Designing a minibinder against a bacterial DUF2493 protein

The target is a bacterial DUF2493 domain-containing protein, and the sequence here may be one domain of it. Its binding site lies along a helix, with contributions from a second helix and nearby strands and loops.

Target sequence: MRTIIAGSRNFNDYELLCAVIESCPWEITTIVSGKARGADSLGEKYAKDNDIPVDEFPANWNLHGKGAGPIRNQQMAENAEALIVLWDGISTGTKDMISRARKSNLKIMIYIYTTGKLVFN

The starting binder has 71 residues and meets the site with two helices: DAIEEVLKEFLKAISLTFKNFAKKYEEKAKEGNFSPEELVEFFKKYAKRIIYKFIIYMNRLKNLEEEEEKQ

Computed backbone of the complex, before any changes:
């Protein structure tokens, strides 16, 4: 499945990200990245380390300003089949990504790393 | 049953960690760059990943038990 790897911009635990990705119940054929810092960047590193193709969807801040993040998240939801998030439970950018993935009927795995909770939806 | 499926997923996830560990070890050994310090750090990384998977899957089993108790 084409899988978005997303989460908080300050997330920096590569081994936890690997463990979460490797715990998903579906096969990942392509990693979809929003090109953000943190979880997005570590997802790209996972793809490189495991020879998985990456499709990139950078936000255009110059064109859209504050709206660039949600527009990029919508583009990813339209071009993916699944979402894995590493979420602090607070980040609104990550909440926006989850909401758009739900509306697009993606398979979703949420790891809330501040509590250790894993949620499928 | 849902508990059996979670345990099967856990075993697959652990097998993947060991497969990746062996692959990366062989790649690093071919480069000839393994110092004792590098080997210890390499082991720590994969041990940490195993520990995280244990925590993740124990939480999943706990959630399933709580759901069954509500039934």
């Amino acid at each position: 499945m084409r899988t978005i790897i997303a989460g908080s911009r300050n997330f920096n635990d590569y081994e936890l990200l690997c463990a979460v990705i490797e715990s998903c119940p579906w096969e990942i054929t392509t990693i979809v990245s929003g090109k953000a810092r943190g979880a997005d960047s570590l997802g790209e590193k996972y793809a490189k380390d495991n020879d998985i193709p990456v499709d990139e969807f950078p936000a255009n801040w110059n064109l859209h300003g504050k709206g660039a993040g949600p527009i990029r998240n919508q583009q990813m939801a339209e071009n993916a089949e699944a979402l894995i998030v590493l979420w602090d439970g607070i980040s609104t950018g990550t909440k926006d990504m989850i909401s758009r993935a739900r509306k697009s009927n993606l398979k979703i795995m949420i790891y809330i790393y501040t509590t250790g909770k894993l949620v499928f939806n | 049953d849902a508990i059996e499926e979670v345990l099967k997923e856990f075993l697959k996830a652990i097998s993947l960690t060991f497969k990746n560990f062996a692959k990366k070890y062989e790649e690093k050994a071919k480069e000839g760059n393994f110092s004792p310090e590098e080997l210890v750090e390499f082991f720590k990384k994969y041990a940490k990943r195993i520990i995280y998977k244990f925590i993740i899957y124990m939480n999943r089993l706990k959630n399933l038990e709580e759901e069954e108790e509500k039934q």

Every structure and binding outcome here comes from computation, and nothing is measured. Each candidate is made from the best design so far, called the parent sequence, and its mutations carry forward only if predicted binding improves.

1. What happens with L16->M and Y52->F? Binder L16 rests on target E22, while binder Y52 lies against target D13, E15 and L16 and hydrogen-bonds to D13. Predicted binding is reduced, and no reliable bound arrangement emerges. Losing the tyrosine hydroxyl may matter, but the two mutations cannot be separated.

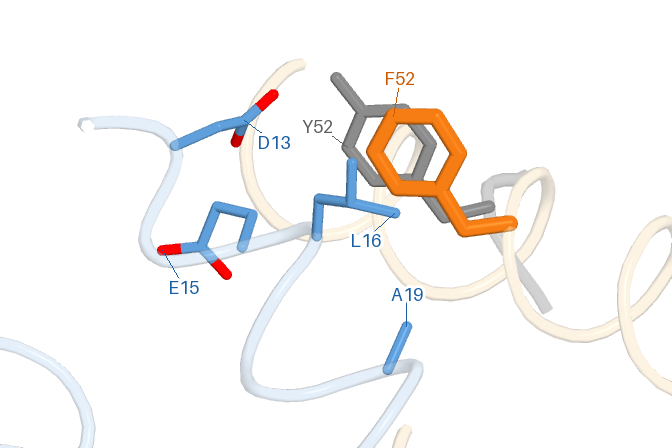
Y52->F near target D13, E15, L16 and A19, with the old side chain gray, the new one orange and target residues blue. Each close-up shows one of several predicted models, with close polar atoms joined by dashes; some don't hold up in repeat predictions, and the text doesn't count them.

2. How does N59->V fare, given that this second-helix asparagine hydrogen-bonds to the backbone of target G116? Predicted binding is essentially unchanged. Valine only grazes target G116 and L118, but binder K48, R60 and N63 gain polar contacts that may compensate.

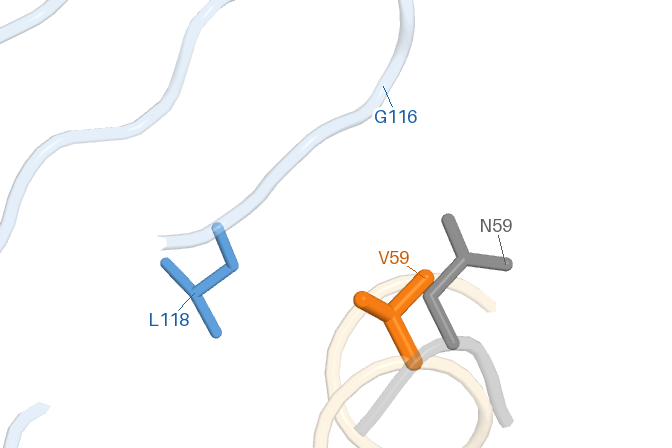
N59->V beside target G116 and L118.

3. What about E27->K and K45->H, where binder E27 has no lasting target contact and binder K45 leans on target E15? The pair is predicted to boost binding and joins the parent sequence. Histidine still meets E15 and the new lysine has no steady partner, so contacts do not explain the gain. Replacing an acid near an acidic surface might help.

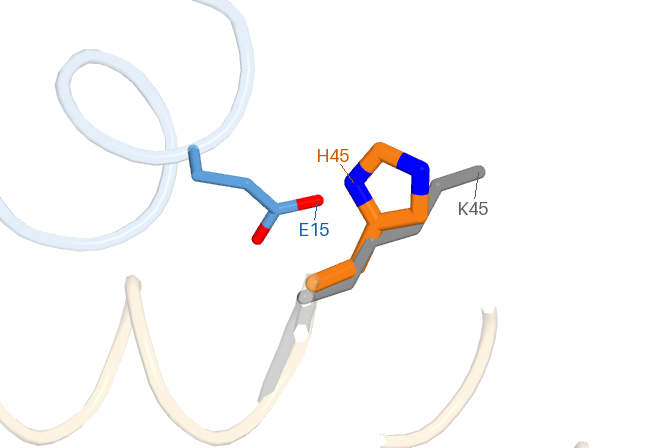
K45->H beside target E15.

4. What follows from K24->P and I56->L? Binder K24 brushes target D49, and binder I56 sits against target A19, V20 and Y111. These mutations are predicted to diminish binding. Proline makes no steady contact, while leucine keeps the same partners. Proline may disturb the first helix, or leucine's shape may fit less well.

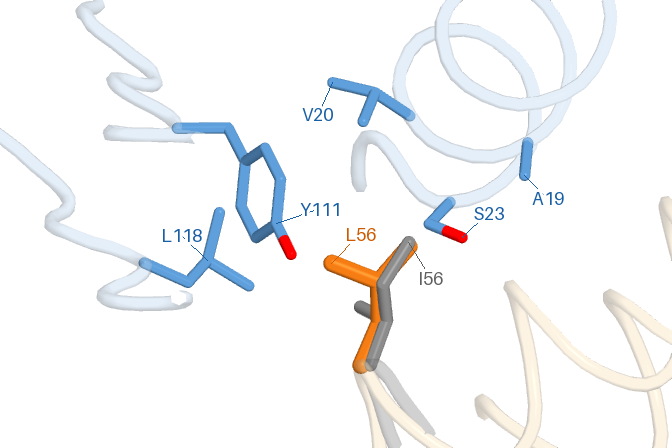
I56->L among target A19, V20, S23, Y111 and L118.

5. What do K48->E and Y52->Q do, when the lysine touches target E15 and the tyrosine covers target D13, E15 and L16? Predicted binding is greatly reduced, and the binder cannot be placed with confidence. An acid near target acids and the loss of the aromatic ring are both plausible causes.

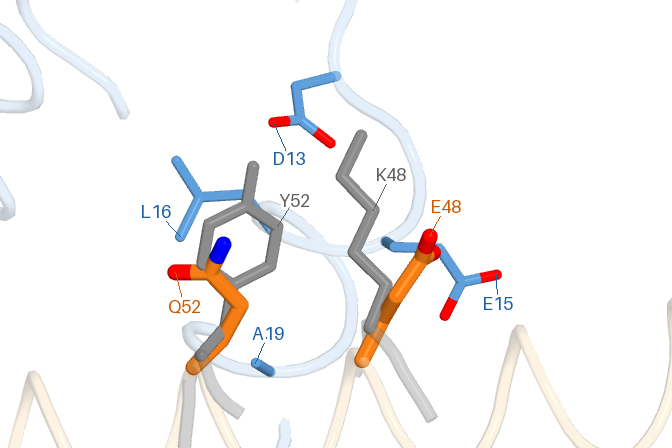
Y52->Q and K48->E near target D13, E15, L16 and A19.

6. Binder R49 forms salt bridges with target E15 and E22 and lies over target C18 and A19, so what does R49->W bring? It is predicted to diminish binding sharply. No dependable complex emerges, perhaps because the rigid, bulky indole cannot fit against the target helix.

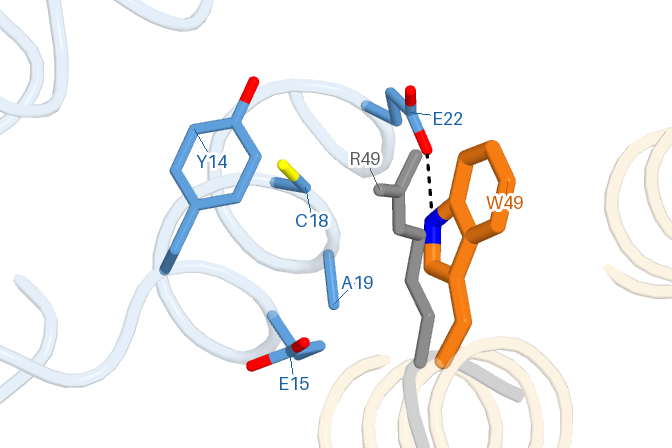
R49->W near target Y14, E15, C18, A19 and E22.

7. How do Y52->I and I56->V perform? The tyrosine contacts target D13, E15 and L16, and the isoleucine contacts target A19, V20 and Y111. Predicted binding is strongly reduced, with the binder's placement uncertain. Both side chains shrink, which probably leaves gaps in the interface.

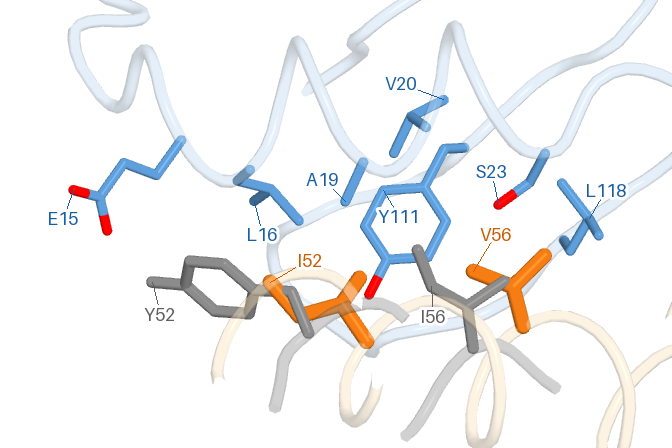
Y52->I and I56->V near target E15, L16, A19, V20, S23, Y111 and L118.

8. What comes of K24->N, at a lysine that only skims target D49? Predicted binding stays about the same. Asparagine lightly touches target D49 and N50, and binder K27 gains a salt bridge with target D51. This edge position appears not to need lysine.

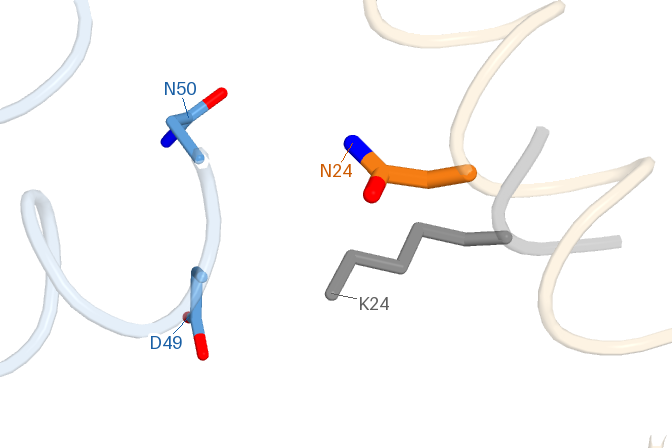
K24->N beside target D49 and N50.

9. What happens on the first helix with E9->W and A13->H? Binder E9 has no stable partner, and binder A13 hardly reaches target E22. Predicted binding is reduced. Both new residues hydrogen-bond to the backbone of E22, and tryptophan meets target S23. However, binder L16 loses its contact with E22 and binder Y57 its contacts with S23, suggesting that the new interactions displace more useful ones.

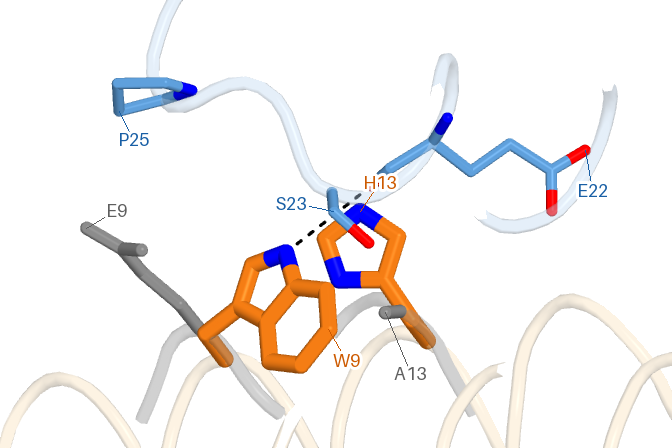
E9->W and A13->H near target E22, S23 and P25.

10. What does Y52->V do alone, replacing the ring that spans target D13, E15 and L16? It is predicted to diminish binding greatly, leaving no trustworthy bound model. Valine probably cannot cover the same surface, lacks a hydroxyl for D13, and is less suited to a helix.

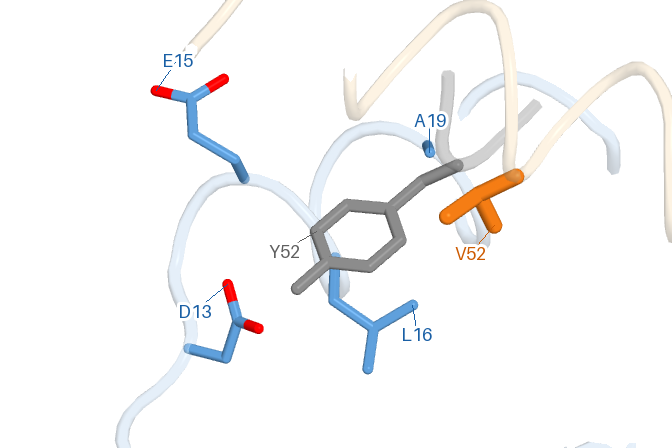
Y52->V near target D13, E15, L16 and A19.

11. How about E9->S and H45->A, where the glutamate has no steady contact and the histidine rests on target E15? Predicted binding is effectively unchanged. Serine finds no partner and alanine scarcely reaches E15, while binder K48 gains a salt bridge with target D13. Both mutated positions seem to tolerate small residues.

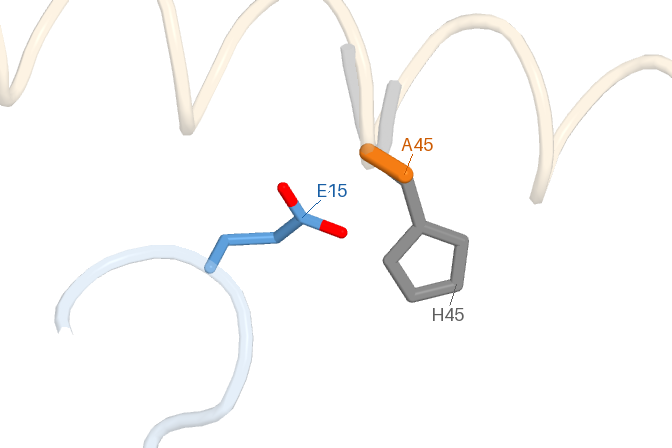
H45->A beside target E15.

12. What results from R49->V, replacing the arginine that pairs with target E15 and E22 and covers target C18 and A19? Predicted binding is greatly improved, and this candidate becomes the parent sequence. Valine nestles against E15 and A19, and binder H45 now reaches target Y14. Given the tryptophan result, a compact side chain probably lets the helices fit together better, outweighing the lost salt bridges.

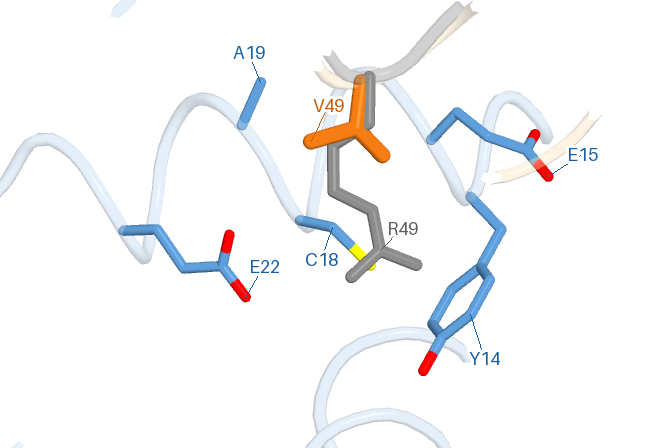
R49->V near target Y14, E15, C18, A19 and E22.

13. What is the effect of K53->W and N63->W? Binder K53 lies against target A19 and E22, forming a salt bridge with the latter, while binder N63 grazes target K117. Predicted binding is sharply reduced. Binder W53 retains only A19, and binder W63 rests on K117. Excess bulk at position 53 is a plausible cause, though either mutation could be responsible.

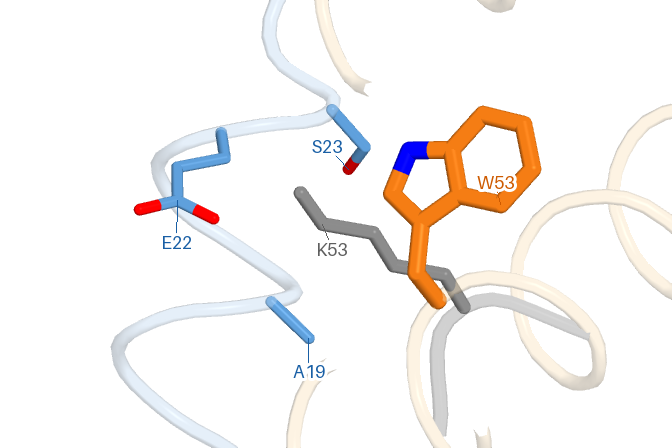
K53->W near target A19, E22 and S23.

14. What do K53->I and Y57->F bring, with the lysine contacting target A19 and E22 and the tyrosine touching target S23? They are predicted to boost binding, and both enter the parent sequence. Isoleucine keeps A19 and phenylalanine keeps S23. Binder T17 now hydrogen-bonds to E22, binder K12 bonds to the backbone of target P25, and binder V49 reaches target C18. The pair may seat the binder more snugly, though neither mutation is tested alone.

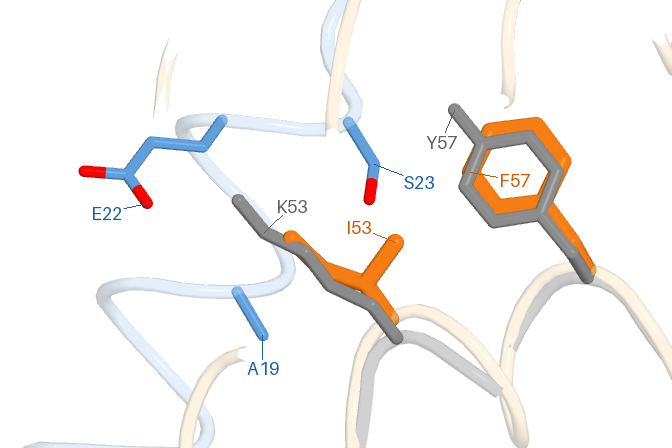
K53->I and Y57->F near target A19, E22 and S23.

15. How does T17->N fare, where threonine hydrogen-bonds to target E22? Predicted binding is about the same. Asparagine keeps that bond, suggesting that either donor serves, and a new contact between binder E9 and target P25 brings no clear benefit.

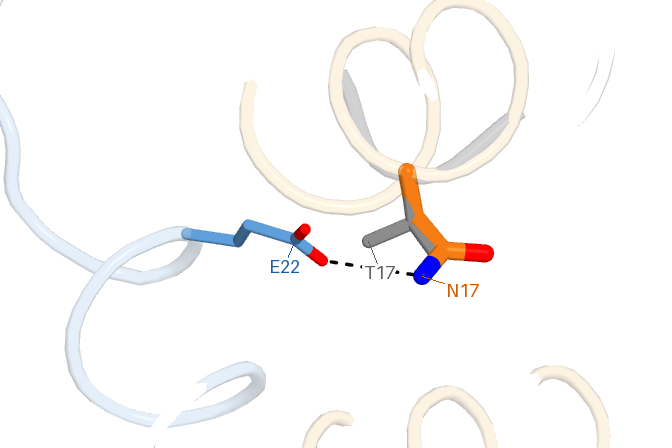
T17->N beside target E22.

16. What if T17->N comes with I55->Q, when the threonine bonds to target E22 and the isoleucine has no persistent target contact? Predicted binding is again essentially unchanged. Asparagine holds E22 and binder E9 touches target P25. Glutamine finds no partner, so binder position 55 probably lies outside the interface.

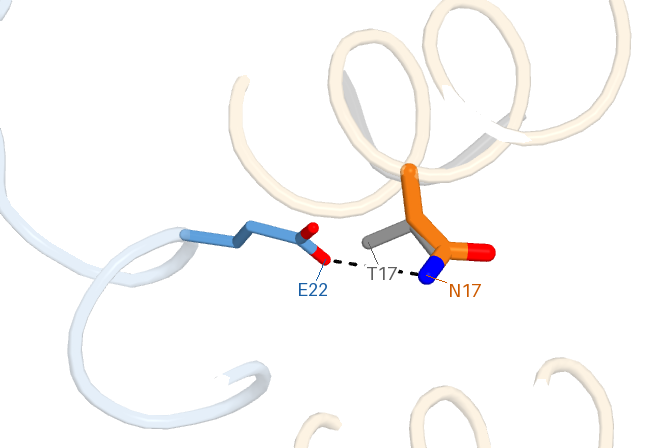
T17->N with target E22.

The best design is candidate 14, which carries E27->K, K45->H, R49->V, K53->I and Y57->F. Its predicted binding is greatly improved over the start, and its interface is modelled with confidence.

Final sequence: DAIEEVLKEFLKAISLTFKNFAKKYEKKAKEGNFSPEELVEFFKHYAKVIIYIFIIFMNRLKNLEEEEEKQ

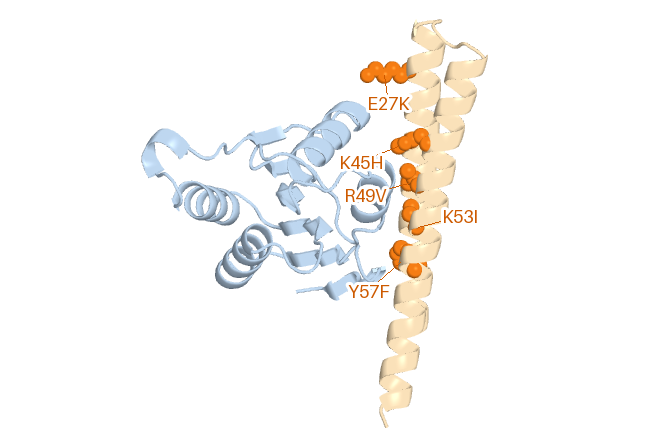
The whole final complex, with the target pale blue, the binder pale orange and side chains that differ from the start as orange spheres.

The predictions favor a binder whose second helix fits closely along the target helix bearing E15, A19 and S23. On the binder, that means tyrosine at 52 to cover target E15 and L16 and bond to target D13, and isoleucine at 56 against target A19, V20 and Y111. It also means compact nonpolar residues around target A19, with valine at binder position 49 and isoleucine at 53, the latter alongside phenylalanine at 57.

Polar binder residues line the edges in the final model: T17 and N20 bond to target E22, and K24 and K27 pair with target D49 and D51. Binder positions 17, 24, 45 and 59 accept some substitution.

The predictions disfavor replacing binder Y52 or putting tryptophan at 49. From paired mutations, they also caution against tryptophan at 53 or 63, an acid at 48, proline at 24, leucine or valine at 56, and bulky residues at 9 and 13. At the center of this site, close fit appears to count for more than salt bridges.